# Reading a Helical Binder's Interface on Thioredoxin

## The surface the binder covers

The binder sits over the active-site face of bacterial thioredoxin, a small redox protein whose reactive cysteines lie in a Trp-Cys-Gly-Pro-Cys motif. The structures and outcomes below are all computed, not measured: likely, but unverified.

Target, thioredoxin: MQTVASSEFEREALQAEGVVLVDFSASWCGPCRRLEPELNAVAEEMAGQVKVIKVDVDASPDIAEKYGVQGIPQMNVLKGGQVVDRMVGLMPKAQIVTALKRHL
Starting design, a 91-residue minibinder: MIERIYRIFRRALLAEGFSEEEVEELFVKFMMFVVGNMLPGYEDKELMKSKLVNEVFDIASDAIEEEEGLTMDELLELYYDLAIEYVRENQ

In silico complex, binder last:
Amino acid sequence: MQTVASSEFEREALQAEGVVLVDFSASWCGPCRRLEPELNAVAEEMAGQVKVIKVDVDASPDIAEKYGVQGIPQMNVLKGGQVVDRMVGLMPKAQIVTALKRHL
Amino acid sequence: MIERIYRIFRRALLAEGFSEEEVEELFVKFMMFVVGNMLPGYEDKELMKSKLVNEVFDIASDAIEEEEGLTMDELLELYYDLAIEYVRENQ
């Protein structure tokens, strides 16, 4: 799972073809640490269908503010540069995969 | 199940050097944090951003996983059930 900086976000998230899952995270966030293995598993299972990236809200507060991130972990589903879904908090891989499939 | 989780939580935090008073205060915050992370509509933005509560969550989660012998998916299921029980008891 790739961590994307502010300077890369346009290319990596908004201009990417297909579905992008954006994980808003921070190094101090306990639930984010526990979600990461689930997201790595999602990225492996859905390789070629969904691109999974991470945005560190401390490193990129501008992106976090743009998307109204008020609590982490938050996962935004982007399609064609548009937010089509949003999930907040912890959830297992199976639930994340189910949510992503609705947008394929 | 709240009482069992409280006992694990208390032992873990005391081992980390928290006082008895801190344990009592932080358990309430920990439970609210779990509720906010597991149940849609219960999010508490200030609590979710609290670095202390995030640290406490991590300490407690490690202890619960170890004492209960849980995988990550089993821990998430436990936290969902714990959140439901807490909301029910505090209604």

The covered patch has three parts. W28, C29, G30 and P31 form a mostly nonpolar ridge. R33, R34 and E38 bring charge along a helix. The loops around Q70 to P73 and G89 to P92 offer small or nonpolar residues and exposed backbone.

The starting design is the first template. A candidate replaces it only by outperforming it in silico.

## Helix 2 and helix 4 beside P31 and R34

What happens with two mutations, F to H at position 33 (helix 2) and S to E at position 61 (helix 4)?

Result: the candidate underperforms in silico, so the template stays. In the template, F33 rests on the target's P31 and S61 lies against its R34. With H33 and E61, the model no longer places the binder confidently. E61 might be expected to attract R34, so perhaps the more polar H33 suits P31 poorly, but the pair cannot be separated.

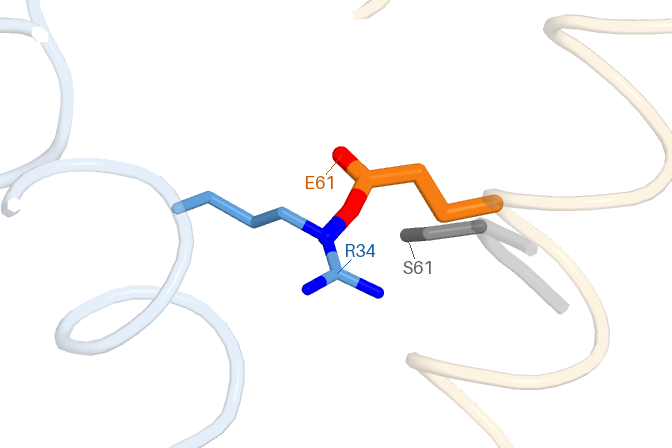
S to E at position 61, beside target R34, with the old side chain gray, the new one orange and the target's residues blue. The close-ups each come from a single predicted structure, whose polar contacts are dashed; some don't hold up in repeat predictions, and the text doesn't count them.

How does the template respond to N to F at position 37 (helix 2), K to V at position 51 and F to D at position 57 (both helix 4)?

Result: this candidate underperforms by a wide margin in silico and is dropped. N37 touches target P31 and pairs backbone to backbone with L90, K51 lies on W28, and F57 covers G30, P31 and R34. No reliable placement survives the changes. Swapping aromatic F57 for a small acid probably sacrifices nonpolar contact, though three mutations share the result.

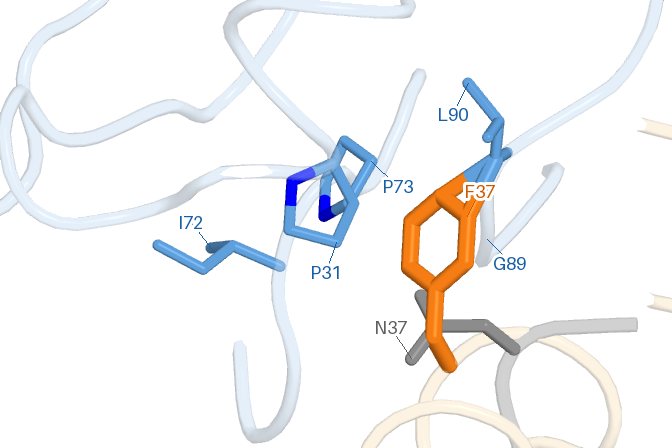
N to F at position 37, with target P31, I72, P73, G89 and L90.

Can helix 2 take F to M at position 33 and N to I at position 37, while helix 3 takes K to E at position 45?

Result: in silico the candidate matches the template, which is kept. M33 still covers target P31. I37 keeps the backbone pairing with L90 and adds side-chain contact there. E45 still touches Q70 but loses the hydrogen bond K45 made, and K51 leaves W28. Gains and losses may simply offset each other.

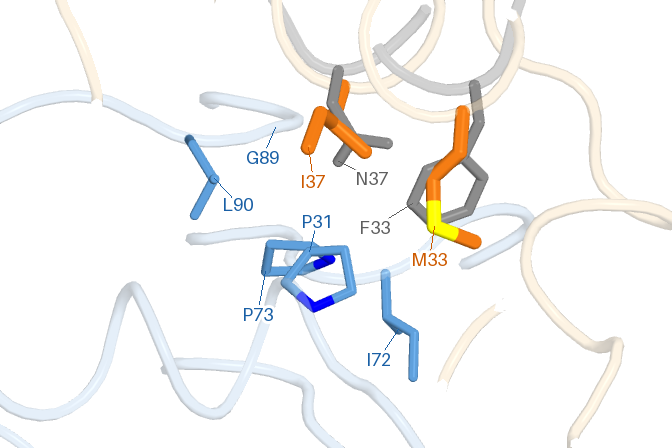
F to M at position 33 and N to I at position 37, with target P31, I72, P73, G89 and L90.

What if position 37 goes from N to Y and position 51 from K to P?

Result: again the candidate and the template perform alike in silico, and the template remains. Y37 reaches target P31 and P73, and its side chain hydrogen-bonds to the backbone of I72, but the backbone pairing with L90 is gone. P51 has no lasting contact, whereas K51 lay on W28. Farther away, M72 gains contact with E38 and D73 with P92. New contacts probably make up for lost ones.

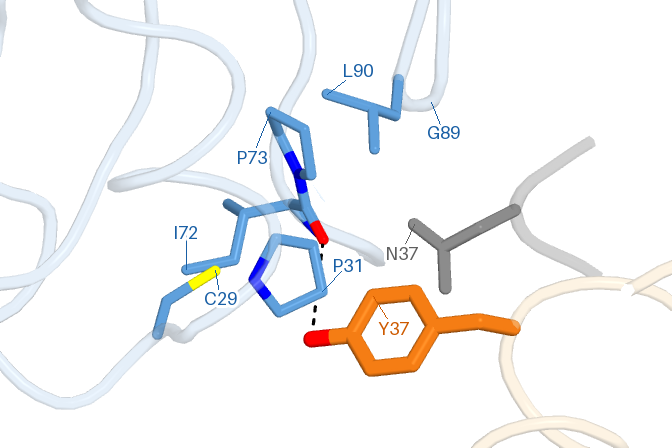
N to Y at position 37, with target C29, P31, I72, P73, G89 and L90.

Does F to L at position 33, paired with S to N at position 61, change the outcome?

Result: no clear change; the candidate equals the template in silico and is not carried forward. L33 stays against target P31, as a nonpolar side chain plausibly can. N61 makes only marginal contact with R34. N37 now touches L90, while D58 loses its backbone hydrogen bond to R34.

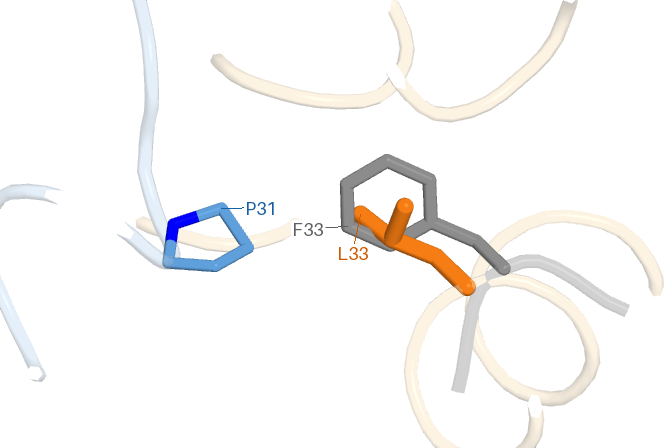
F to L at position 33, beside target P31.

## Helices 3 to 5, from W28 to P92

How does the candidate with N to D at position 54 (helix 4) and D to E at position 73 (helix 5) compare?

Result: it underperforms the template in silico, and the template stands. N54 fits against target W28 and C29, and its side chain hydrogen-bonds to the backbone of G30. D73 sits near E38, a like charge. The mutated complex has no trustworthy arrangement. D54 adds a negative charge where a neutral amide fitted, which may hurt, but E73 changed too.

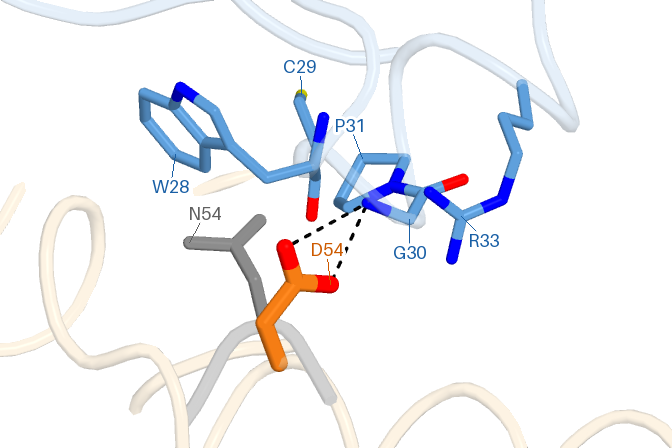
N to D at position 54, with target W28, C29, G30, P31 and R33.

What does the template lose or gain from D to H at position 58 (helix 4) and L to S at position 76 (helix 5)?

Result: the pair underperforms in silico and is set aside. D58 forms salt bridges with target R33 and R34, and L76 covers L90 and P92. After the mutations, the predicted placement is too uncertain to read. Both swaps look unfavorable, one removing a negative charge beside two arginines and the other a nonpolar side chain, but their shares are unknown.

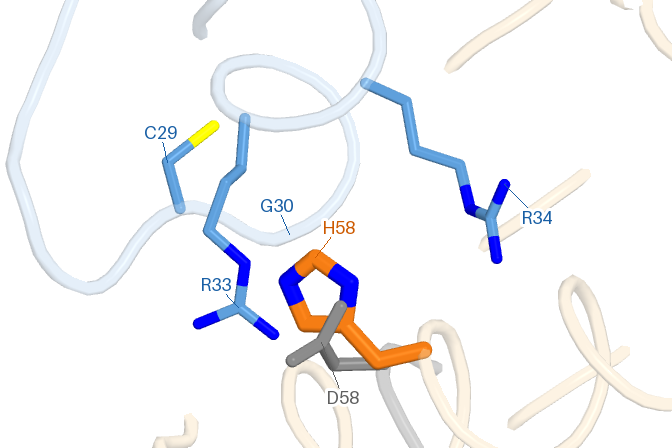
D to H at position 58, with target C29, G30, R33 and R34.

Suppose position 51 changes from K to N and position 76 from L to Q. Is that an improvement?

Result: it is not; the candidate underperforms in silico and the template is unchanged. K51 lay on target W28, and L76 on L90 and P92. The model cannot settle the new complex. Polar Q76 is probably a poor match for the nonpolar L90 and P92, though N51 may contribute.

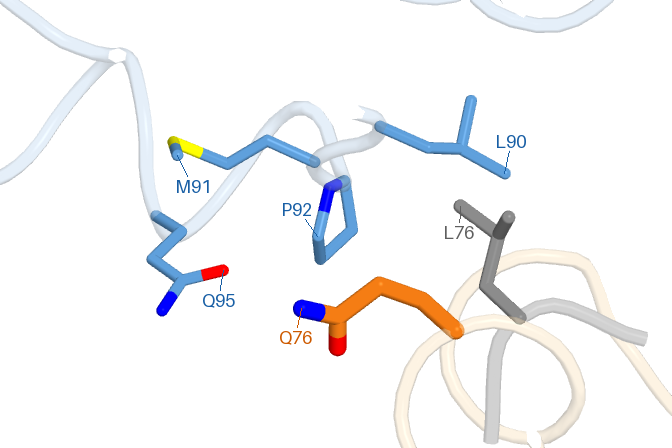
L to Q at position 76, with target L90, M91, P92 and Q95.

What follows from two changes that keep charge, K to R at position 45 (helix 3) and D to E at position 62 (helix 4)?

Result: the candidate performs level with the template in silico, and the template is retained. R45 still touches target Q70 but lacks K45's hydrogen bond. E62 only grazes R34, where D62 made a salt bridge, and D58 loses its own contacts with R34. Keeping the charge evidently does not guarantee keeping the contact. Why these losses cost so little is not clear from the contacts.

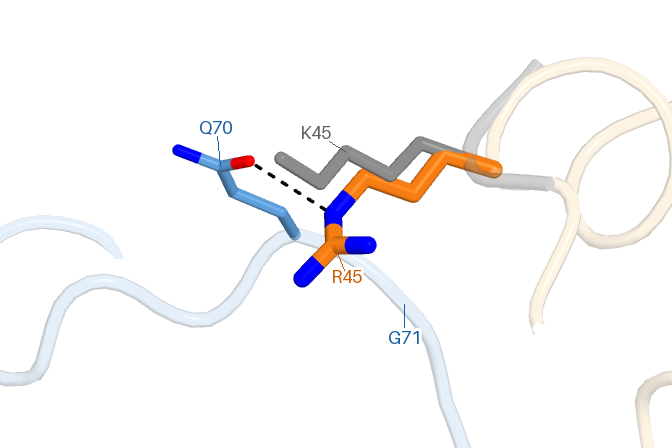
K to R at position 45, with target Q70 and G71.

## Helix 5 and the R34 side

What does a single mutation, L to F at position 76 in helix 5, do?

Result: it outperforms the template by a wide margin in silico and becomes the new template. L76 touched only target L90 and P92; F76 touches R34, L35, E38, L90, M91 and P92. The larger aromatic side chain probably covers more of this mostly nonpolar groove. Nearby, M72 gains contact with E38 and M48 with W28, while K51 and N54 leave W28. N37 now bonds to the backbone of L90 through its side chain.

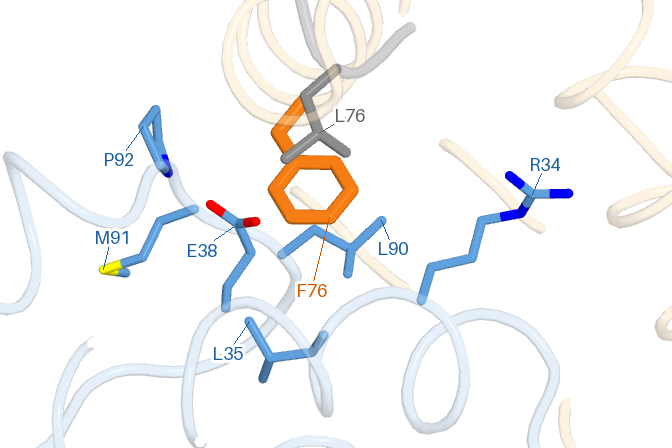
L to F at position 76, with target R34, L35, E38, L90, M91 and P92.

With F76 in place, how does S to H at position 61 (helix 4) fare alone?

Result: this candidate underperforms in silico, so the F76 template stays. S61 lay against target R34; H61 does too, and adds a hydrogen bond. Elsewhere, F57 loses R34 and M48 loses W28, while E43 gains V88. Those losses may outweigh the local gain.

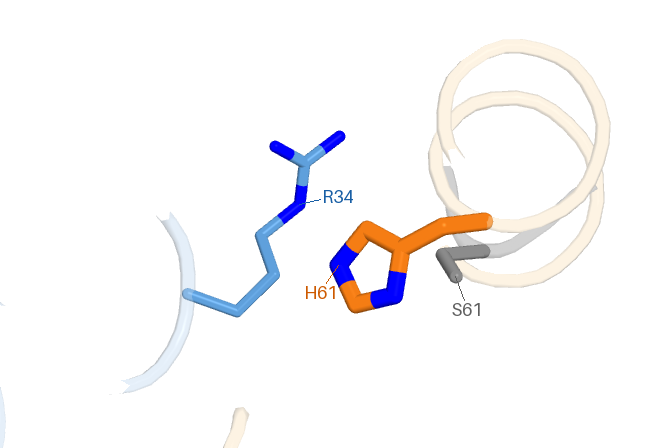
S to H at position 61, beside target R34.

## The loop and helix 3 beside G71 and I72

What if E becomes K at position 43 (loop), M becomes Q at position 48 (helix 3) and M becomes N at position 72 (helix 5)?

Result: the trio outperforms the template in silico and replaces it. E43 hardly met target G71; K43 covers it, and its side chain bonds to the backbone of I72. Q48 keeps M48's contacts with W28 and G71 and adds a similar bond to I72. N72 stays near E38 and hydrogen-bonds to E38 and R34. These polar groups probably suit exposed backbone and charge, even though D58 loses its salt bridge with R34. Credit belongs to the set.

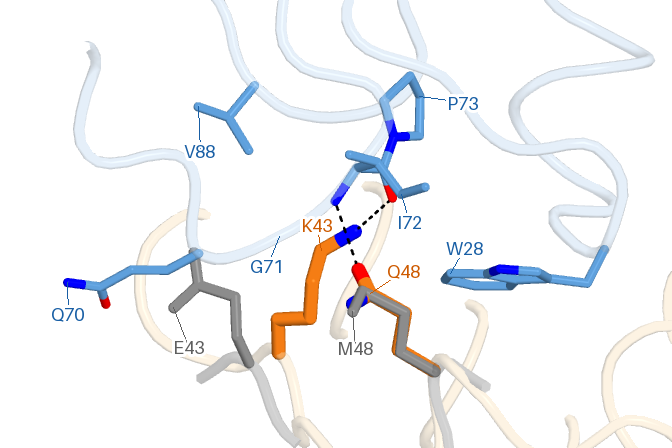
E to K at position 43 and M to Q at position 48, with target W28, Q70, G71, I72, P73 and V88.

Now F to L returns at position 33, alongside D to E at position 73. What is the effect?

Result: the pair outperforms the template in silico and is carried forward. L33 covers target P31 as F33 did. D73 touched P92, bonded to the backbone of K93 and lay close to like-charged E38; E73 keeps only the P92 contact. Easing that repulsion may help, but neither mutation is tested alone.

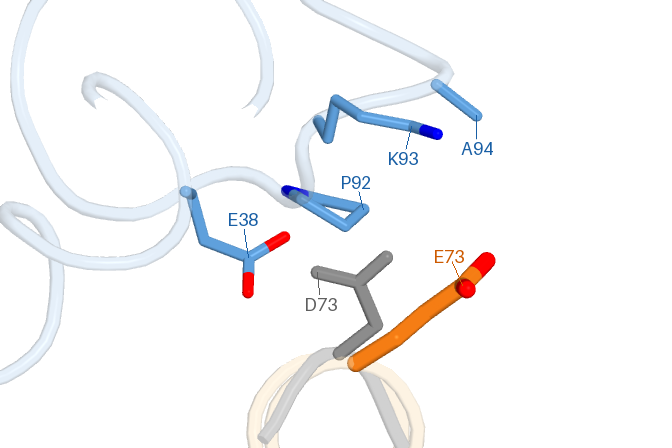
D to E at position 73, with target E38, P92, K93 and A94.

How does the template take K to Q at position 43, Q to S at position 48 and S to H at position 61?

Result: candidate and template are on a par in silico, so the template stays. Q43 and S48 have only faint contacts, and the hydrogen bonds of K43 and Q48 to target backbone disappear. H61 still lies against R34, D58 regains its salt bridge there, E65 loses one, and Y79 reaches L90. Losses at one end may be balanced by gains at the other.

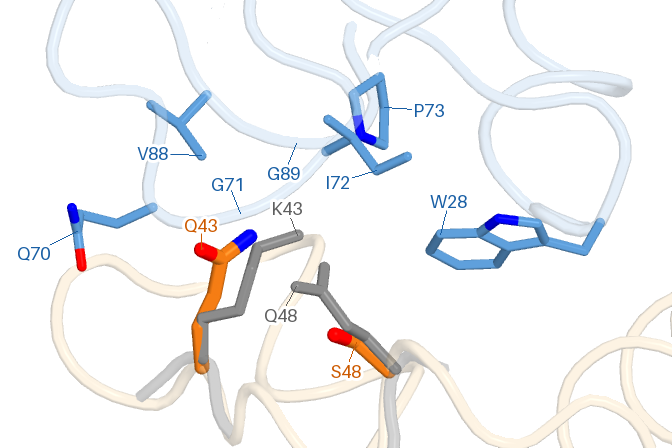
K to Q at position 43 and Q to S at position 48, with target W28, Q70, G71, I72, P73, V88 and G89.

## Helices 4 and 5 around E38 and R34

Can the aromatic positions change, with F to Y at position 57 and F to W at position 76?

Result: the candidate underperforms by a large margin in silico and is rejected. F57 covers target G30 and P31, and F76 fills the stretch from R34 to P92. No dependable pose remains with Y57 and W76. The bulkier W76 may not fit where F76 does, but Y57's added polarity could also matter.

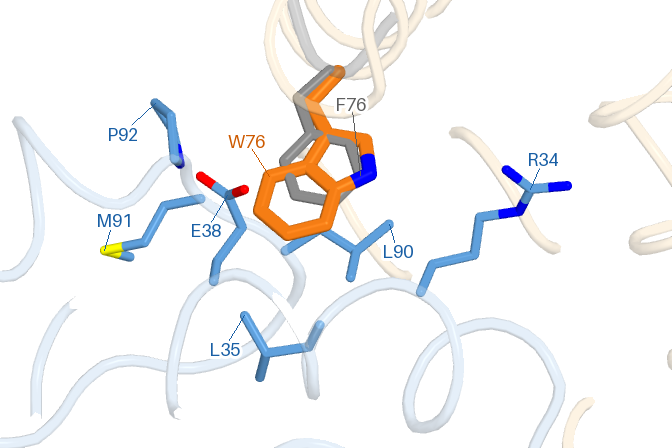
F to W at position 76, with target R34, L35, E38, L90, M91 and P92.

What do S to N at position 50 (loop) and E to S at position 73 (helix 5) bring?

Result: together they outperform the template in silico and become part of it. Neither S50 nor N50 has a lasting target contact. E73 touched target P92; S73 instead hydrogen-bonds to E38, and N72 regains its bond to R34. A small neutral hydroxyl probably suits acidic E38 better than another acid does, although N50 cannot be ruled out as a contributor.

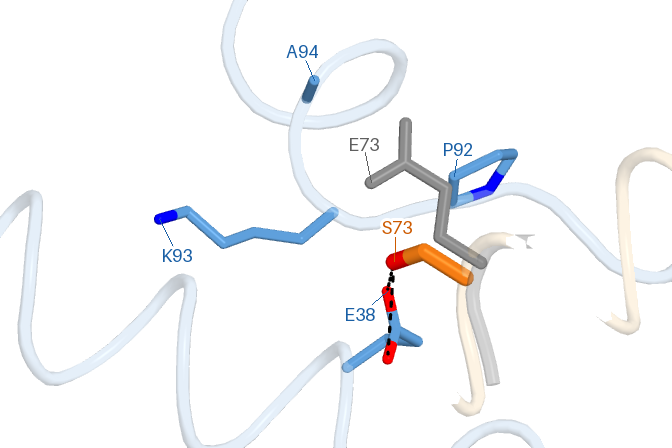
E to S at position 73, with target E38, P92, K93 and A94.

What does S to H at position 61, again made alone, do in this template?

Result: here it outperforms the template in silico and is carried forward. H61 stays against target R34, as S61 did. D58 regains its salt bridge with R34 and Y79 gains L90, while E65 and N72 lose their bonds to R34. The same mutation underperformed in an earlier template, so its value depends on its surroundings; the contacts do not fully show why.

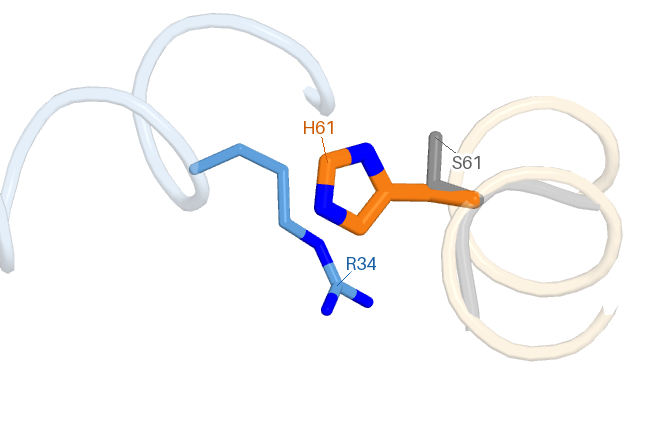
S to H at position 61, beside target R34.

This last candidate is the overall best, and it outperforms the starting design by a wide margin in silico.

Final design: MIERIYRIFRRALLAEGFSEEEVEELFVKFMMLVVGNMLPGYKDKELQKNKLVNEVFDIAHDAIEEEEGLTNSELFELYYDLAIEYVRENQ

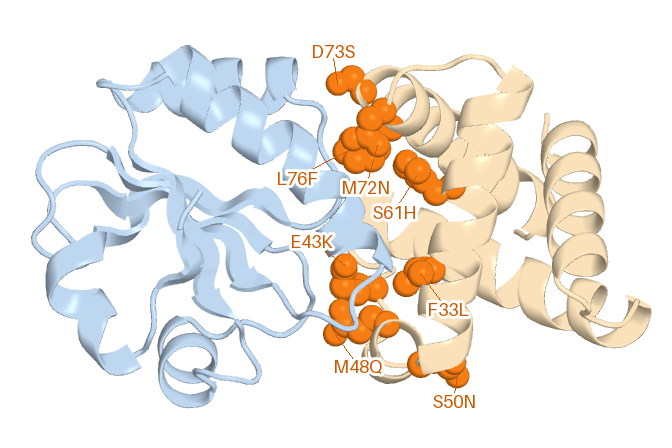
The whole final complex, with the target pale blue, the binder pale orange and the side chains that differ from the start shown as orange spheres.

## What this target wants from a binder

The clearest lesson is at position 76. Beside target L90, M91 and P92, the predictions favor F over L, the only swap there tested alone. S, Q and W all appear in underperforming pairs, so polar or bulkier choices look risky.

Position 33 wants a nonpolar side chain on P31: F, M and L all keep that contact, while H appears in a failed pair. At position 57, F covers G30 and P31, and both combinations that replace it do badly. N54 suits the G30 backbone, and D58 and D62 suit the arginines, though D62 to E costs nothing clear.

Near G71 and I72, K43 and Q48 offer side chains that can bond to exposed backbone, but weakening both in one combination brings no clear loss. Around E38, N72 and S73 supply neutral polar groups, and the predictions lean away from acids at position 73. H61 is worth testing only in context, since it loses in one template and wins in another.

In short, the predictions favor nonpolar cover on the ridge and groove, acids facing R33 and R34, and neutral polar groups by E38. They advise against polar swaps under L90 and P92.